The surface our binder covers is a stretch of neighbouring helices on a pectinesterase inhibitor from Myrtoideae, with hydrophobic side chains bordered by charged ones. Every structure and outcome here comes from a structure prediction model, and real binding may differ.

The target: MVKDICSKTQDPVFCMQVLAYDPPTKGAALLRSLALFSLDLAQAGASEARIAIDARINSTGDPQLREAFIECSAAYGAAVSALRDADKLLVSGDYVSLRTRASGVAAQVEQCQTSLKLKQEARQDPIGVKNNDLKRICSIILAISNLLLALN

The starting design, a three-helix minibinder of 71 residues: DKKEEAFEIVEKFDLEEDIEEEAEEIVEELFENGVPPSRRELYIDVLEIILQVIIPDIEERRRRRRRRRRR

Predicted complex (target, then binder):
């Protein structure tokens, strides 16, 4: 069951490390599994957003809009790096740091959103949709981190 | 609608009676389906619904433990 789940992920060895952790309660095991899925979701979304943003930098003729996308590219670079490190925090059970990391990613995404709103592109821009999705996932991870801390 | 589909996925499981086992089955199904871009918002909806169910249960367990320690 755990082995079957992990064979479907991009990093089966890492997945096994997370799910093989023997938490003090079954509720903690469930929350760790949900956090792992949420991190996979966030990592995929952030990586795809970076690609889309970089393409917009190369194709946009408006210098002010291009500057906003450059700021978004930097924010998502930081977000991707932070999400990769967050996996290690989940494995080790460092939920305080995991919570802080999720808040930091949300802040990076908000900086991107603010830059886009100043150029009046945020309402209908596909990057704005990706920003909202990642913020929602960060809120999920933050909620799971709080629940895991409460169970200890 | 994607939100309705998310509710239907979660409602297939009786989370009120056996939360941890049923939610583990949901998580397994989510991992087996993968995370294509077209399903990302569906899975965000599912996770939010699951948390809405789980949070009250965990808070109730904490309240019962605190009351028992006072006795």
């Amino acid at each position: 069951m755990v082995k079957d789940i992990c064979s479907k992920t991009q990093d089966p060895v890492f997945c096994m490390q997370v799910l093989a952790y023997d938490p003090p309660t079954k509720g903690a095991a469930l929350l760790r599994s949900l956090a792992l899925f949420s991190l996979d979701l966030a990592q995929a979304g952030a990586s795809e957003a970076r690609i889309a943003i970089d393409a917009r930098i190369n194709s946009t003729g408006d210098p002010q809009l291009r500057e906003a996308f450059i700021e978004c590219s930097a924010a998502y670079g930081a977000a991707v790096s932070a999400l990769r490190d967050a996996d290690k925090l989940l494995v080790s059970g460092d939920y305080v740091s995991l919570r802080t990391r999720a808040s930091g990613v949300a802040a990076q995404v908000e900086q991107c959103q603010t830059s886009l709103k100043l150029k009046q592109e945020a309402r209908q821009d596909p990057i704005g949709v990706k920003n909202n999705d990642l913020k929602r996932i960060c809120s999920i991870i933050l909620a799971i981190s709080n629940l895991l801390l409460a169970l200890n | 609608d994607k939100k309705e589909e998310a509710f239907e996925i979660v409602e297939k499981f009786d989370l009120e009676e056996d939360i941890e086992e049923e939610a583990e089955e949901i998580v397994e199904e989510l991992f087996e389906n993968g995370v294509p871009p077209s399903r990302r918002e569906l899975y965000i909806d599912v996770l939010e619904i699951i948390l809405q169910v789980i949070i009250p249960d965990i808070e109730e367990r904490r309240r019962r433990r605190r009351r028992r320690r006072r006795r």

Each candidate makes changes to the best binder so far, which we call the template.

## Candidate 1

We begin with F31->L and I44->L. In the binder's second helix, F31 rests on target I5, T9, L36 and F37; in the third, I44 meets target D133, R136 and I137. Against the template, this pair likely loses heavily on binding. The model cannot place the binder reliably. Both sites stay hydrophobic, so shape may matter, though we cannot tell at which.

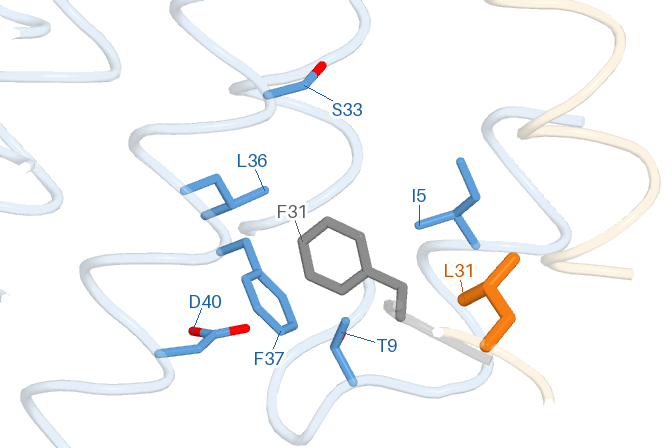
F31->L, overlaid on the earlier pose near target I5, L36 and F37, with the old side chain gray, the new one orange and the target blue. In every panel, a dashed line is a polar contact in that particular model; only those that persist from model to model count as bonds in the text.

## Candidate 2

Next come E28->P and F31->V, replacing a glutamate that touches target M1 and I5 and that same phenylalanine. Once they are made, the binder is predicted to grip about as tightly as the template. It shifts: proline makes no lasting contact, valine keeps only target F37, and binder Y43 leaves target L41. The ring at 31 therefore seems dispensable.

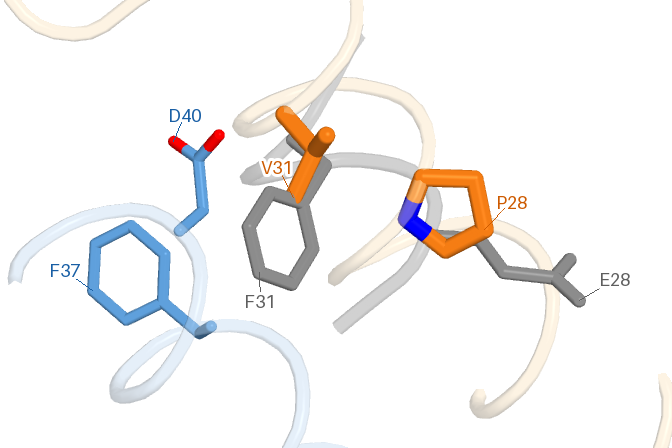
F31->V and E28->P near target F37 and D40, with the old binder overlaid on the new pose.

## Candidate 3

Now take E20->I and R40->Q. Binder E20 touches target K26 and hydrogen-bonds to the G27 backbone, while R40 lies on target L41 and forms a salt bridge with target E48. The variant shows poorer predicted binding. Isoleucine loses its hold and glutamine only grazes the surface, so polar contacts are apparently surrendered with nothing in return.

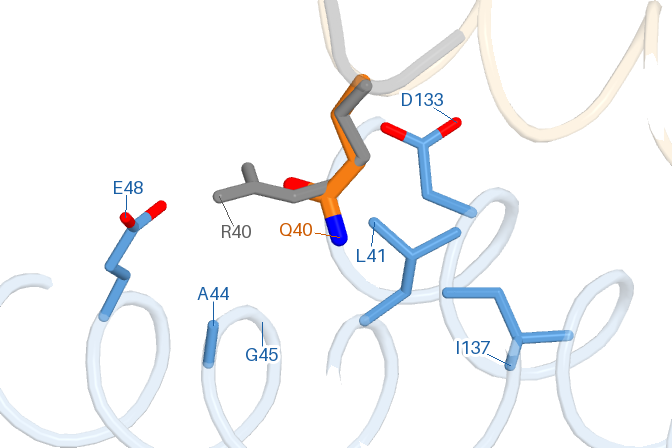
R40->Q beside target L41, G45, E48 and I137.

## Candidate 4

Here we have L30->E and I58->M. Binder L30 sits against target F37, and I58, along the third helix, against target L147 and L151. Against the template, the pair likely wins by a wide margin.

The binder repositions. Its E30 has no stable contact, and M58 reaches target G27 and L31. Binder E20, A23 and V27 lose packing contacts, while F13 from the first helix settles onto target I5, L34 and F37. Perhaps a charge at 30 discourages the old arrangement while flexible methionine suits the new one, but their effects cannot be separated. This becomes the template.

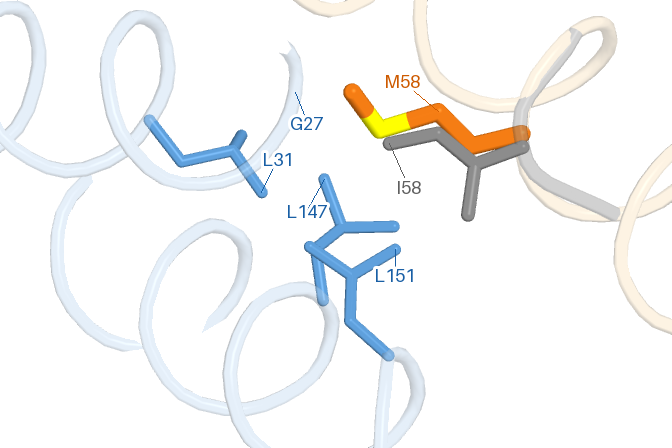
I58->M with target G27, L31, L147 and L151.

## Candidate 5

Consider D14->L and E48->L. Binder D14, in a loop, touches target M1; binder E48 forms a salt bridge with target R136 and leans on I140. With these made, we expect a far looser grip than the template's. No trustworthy pose emerges. Leucine cannot pair with arginine, which may explain it, although the loop could also suffer.

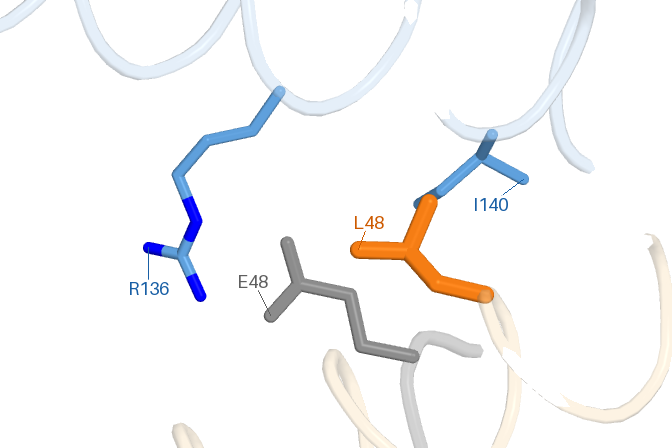
E48->L, overlaid on the earlier pose beside target R136 and I140.

## Candidate 6

D14->I and E48->Y revisit those contacts with target M1, R136 and I140. This variant shows much poorer predicted binding, and its placement is uncertain. Tyrosine can hydrogen-bond but lacks glutamate's charge. Since both acids disappear together again, either could be the important one.

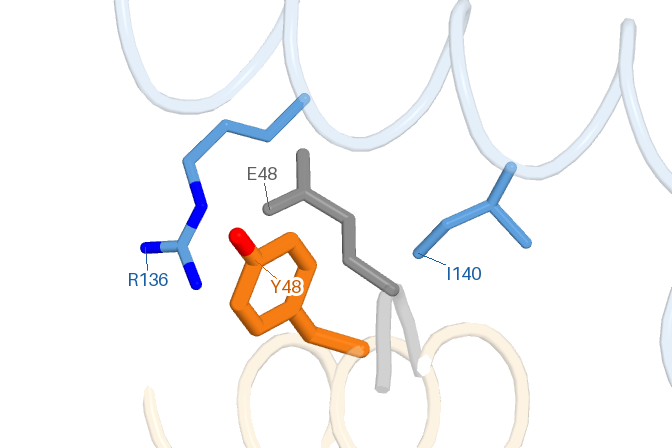
E48->Y near target R136 and I140.

## Candidate 7

In the first helix we make E5->Y and F13->W. Binder E5 has no regular partner, whereas F13 nestles among target I5, S33, L34 and F37. Against the template, these changes likely lose badly. The model finds no dependable pose. Tryptophan may be too large for the site, though the tyrosine could contribute.

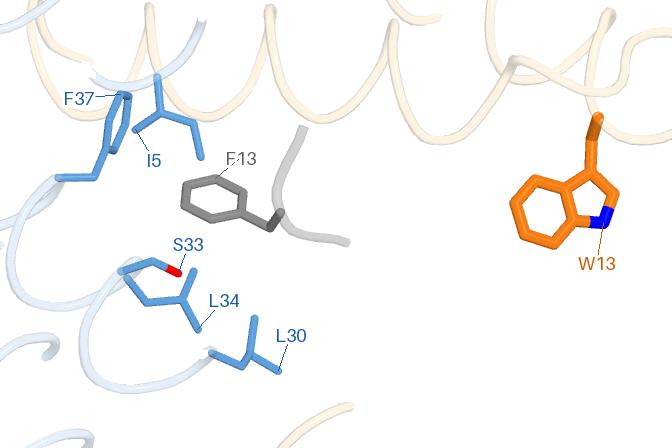
F13->W, overlaid on the earlier pose among target I5, L30, S33, L34 and F37.

## Candidate 8

We turn to I50->S and L51->F in the third helix, where I50 covers target L34 and L51 covers target I140 and I144. Once these are in, the predicted grip is far weaker, and no pose is convincing. Serine removes hydrophobic bulk while phenylalanine adds a rigid ring; either might spoil a close fit.

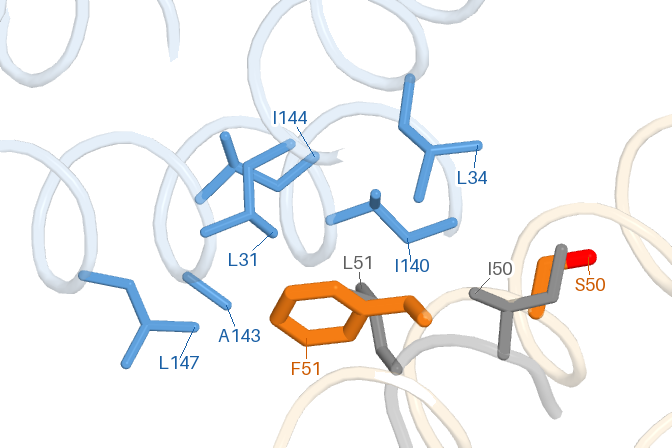
L51->F and I50->S with target L34, I140 and I144.

## Candidate 9

This one combines K12->Y and L51->I. Binder K12 touches target D4 and lies near the like-charged K8; L51 contacts target I140 and I144. The variant shows essentially unchanged predicted binding. Tyrosine rests on target K8, and isoleucine keeps I144 alone. Position 51 seems to tolerate another aliphatic residue of equal size.

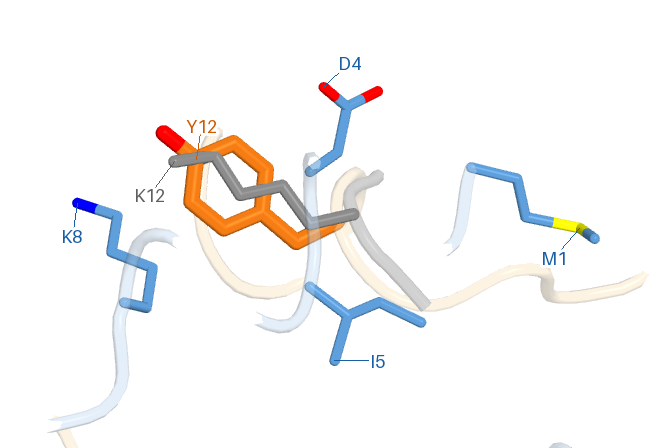
K12->Y beside target M1, D4, I5 and K8.

## Candidate 10

Next are Y43->I and I44->V. Binder Y43 lies across target F37 and L41, and I44 against target D133, R136 and I137. Against the template, the pair likely loses on binding. Isoleucine keeps both of tyrosine's partners, but valine misses target D133, and binder L47 loses target S38. Smaller side chains probably fill this region less well.

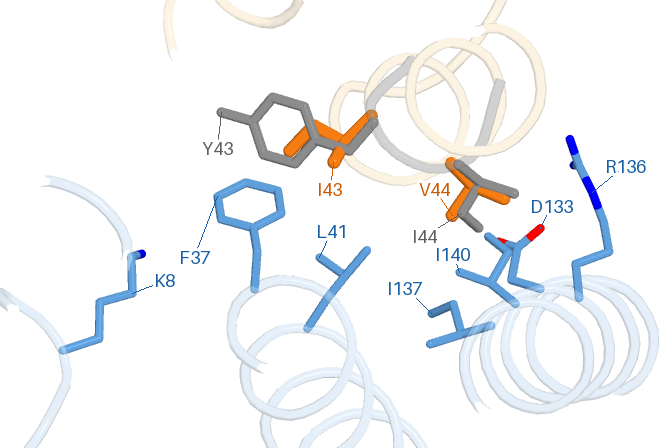
I44->V and Y43->I near target F37, L41, D133, R136 and I137.

## Candidate 11

Now I50->S comes with E59->L. Binder I50 touches target L34, while E59 has no consistent contact. With both made, the binder is expected to hold far more loosely. Neither new residue engages the target, and binder F13 loses target I5. Serine's failure to cover L34 is the likelier cause, as it also appears in candidate 8.

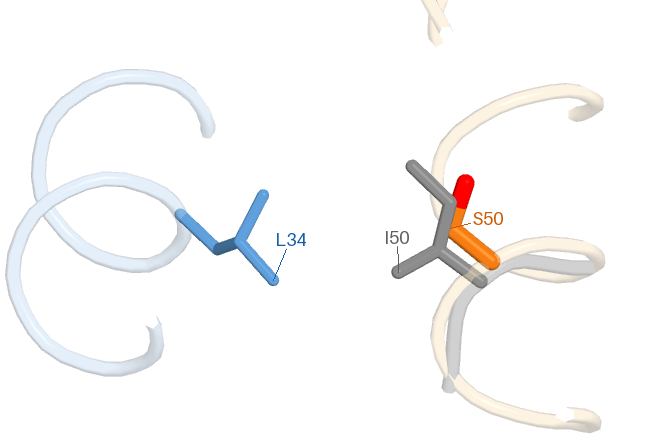
I50->S beside target L34.

## Candidate 12

Take D14->V and I55->Y, whose original residues touch target M1 and L147 respectively. The variant shows far poorer predicted binding and has no reliable placement. Tyrosine may crowd L147, but every hydrophobic replacement of binder D14 has accompanied such a loss, so the loop is equally suspect.

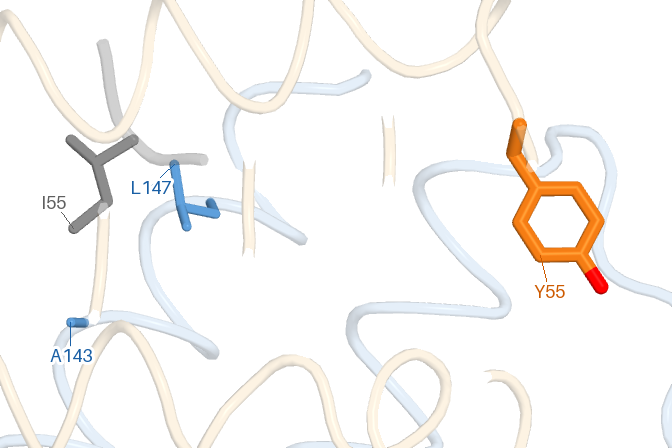
I55->Y, overlaid on the earlier pose near target A143 and L147.

## Candidate 13

Here E48->L joins L51->F, replacing the binder's salt bridge to target R136 and its packing on I140 and I144. Against the template, the combination likely loses heavily. Again the pose is unresolved. Binder D14 and I50 are intact this time, which strengthens the case against the lost charge or the added ring without separating them.

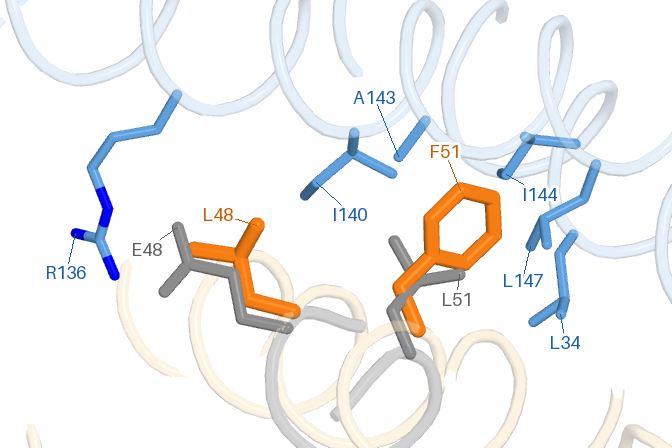
L51->F and E48->L, overlaid on the earlier pose near target R136, I140 and I144.

## Candidate 14

Now for E41->K and I50->M. Binder E41 presses against target D133 despite their shared negative charge, and I50 meets target L34. Once these are made, the modelled grip is much looser than the template's.

Lysine does form a salt bridge with D133, but sits near the positive target R136. Methionine retains L34. The binder shifts, bringing its E30 near the like-charged target D40 and pulling F13 off target I5, L34 and F37. New contacts with target L41 and L151 apparently cannot make up for that.

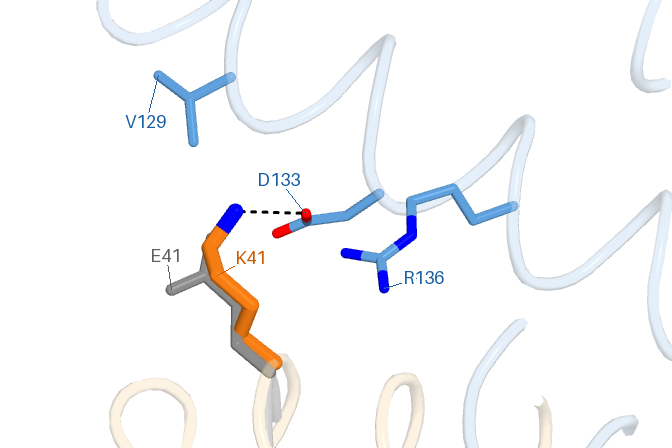
E41->K with target V129, D133 and R136.

## Candidate 15

Consider I19->L and R40->M. Binder I19 has no steady partner; R40 lies on target L41, hydrogen-bonds to its backbone and pairs with target E48. The variant shows better predicted binding. Leucine stays out of contact, while methionine gives up the polar interactions and packs against target L41, A44 and D133. Nonpolar packing may suit this site, which would also fit glutamine's loose contact earlier, though L19 could help indirectly. This becomes the template.

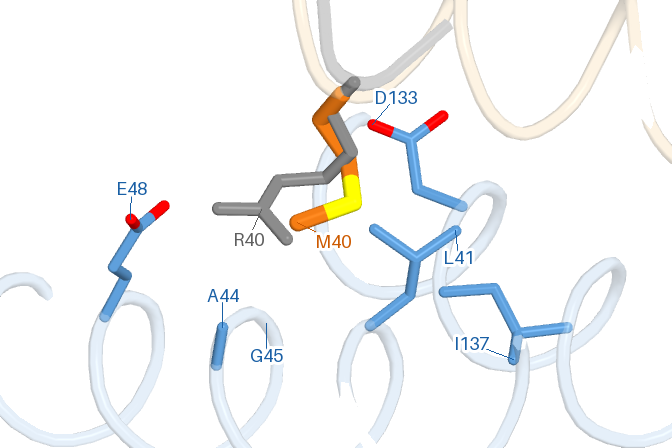
R40->M among target L41, A44, E48 and D133.

## Candidate 16

We make K12->S and D45->S, replacing residues that now form salt bridges with target D4 and R136 respectively. Against the template, the pair likely ties on binding. Binder S12 touches target I5, S45 hydrogen-bonds to R136, and M58 trades target G27 for L147. These bridges seem replaceable, perhaps because binder E48 remains to pair with R136. The template stands.

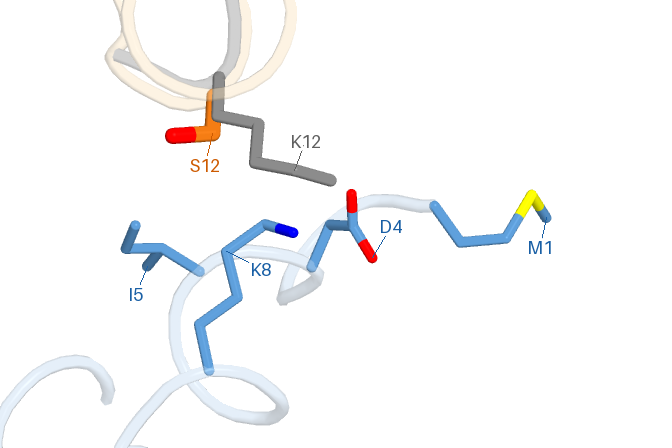
K12->S near target M1, D4, I5 and K8.

## What this target wants

The best design is candidate 15, carrying I19->L, L30->E, R40->M and I58->M, and its predicted binding is far better than the starting design's.

Its sequence: DKKEEAFEIVEKFDLEEDLEEEAEEIVEEEFENGVPPSRMELYIDVLEIILQVIIPDMEERRRRRRRRRRR

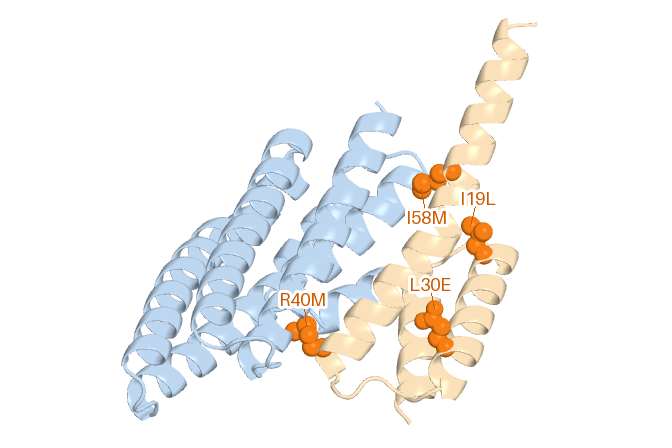
The final complex, with the target pale blue, the binder pale orange and side chains that differ from the start as orange spheres.

The predictions favor a hydrophobic strip along the binder's third helix: Y43 and L47 over target F37, a full-sized I44 at target I137, I50 on target L34, leucine or isoleucine at 51 against target I144, and I55 on target L147. Methionines at 40 and 58 flank this strip, and glutamate at 30 accompanies the pose that seats binder F13 among target I5, L34 and F37.

They also favor keeping binder E48 paired with target R136, and D14 in the loop. Binder positions 12 and 45 look more forgiving. Avoid larger rings at 13, 51 and 55, serine at 50, and charge swaps such as E41->K judged on one salt bridge alone. Because the changes come in pairs, each of these preferences remains an inference.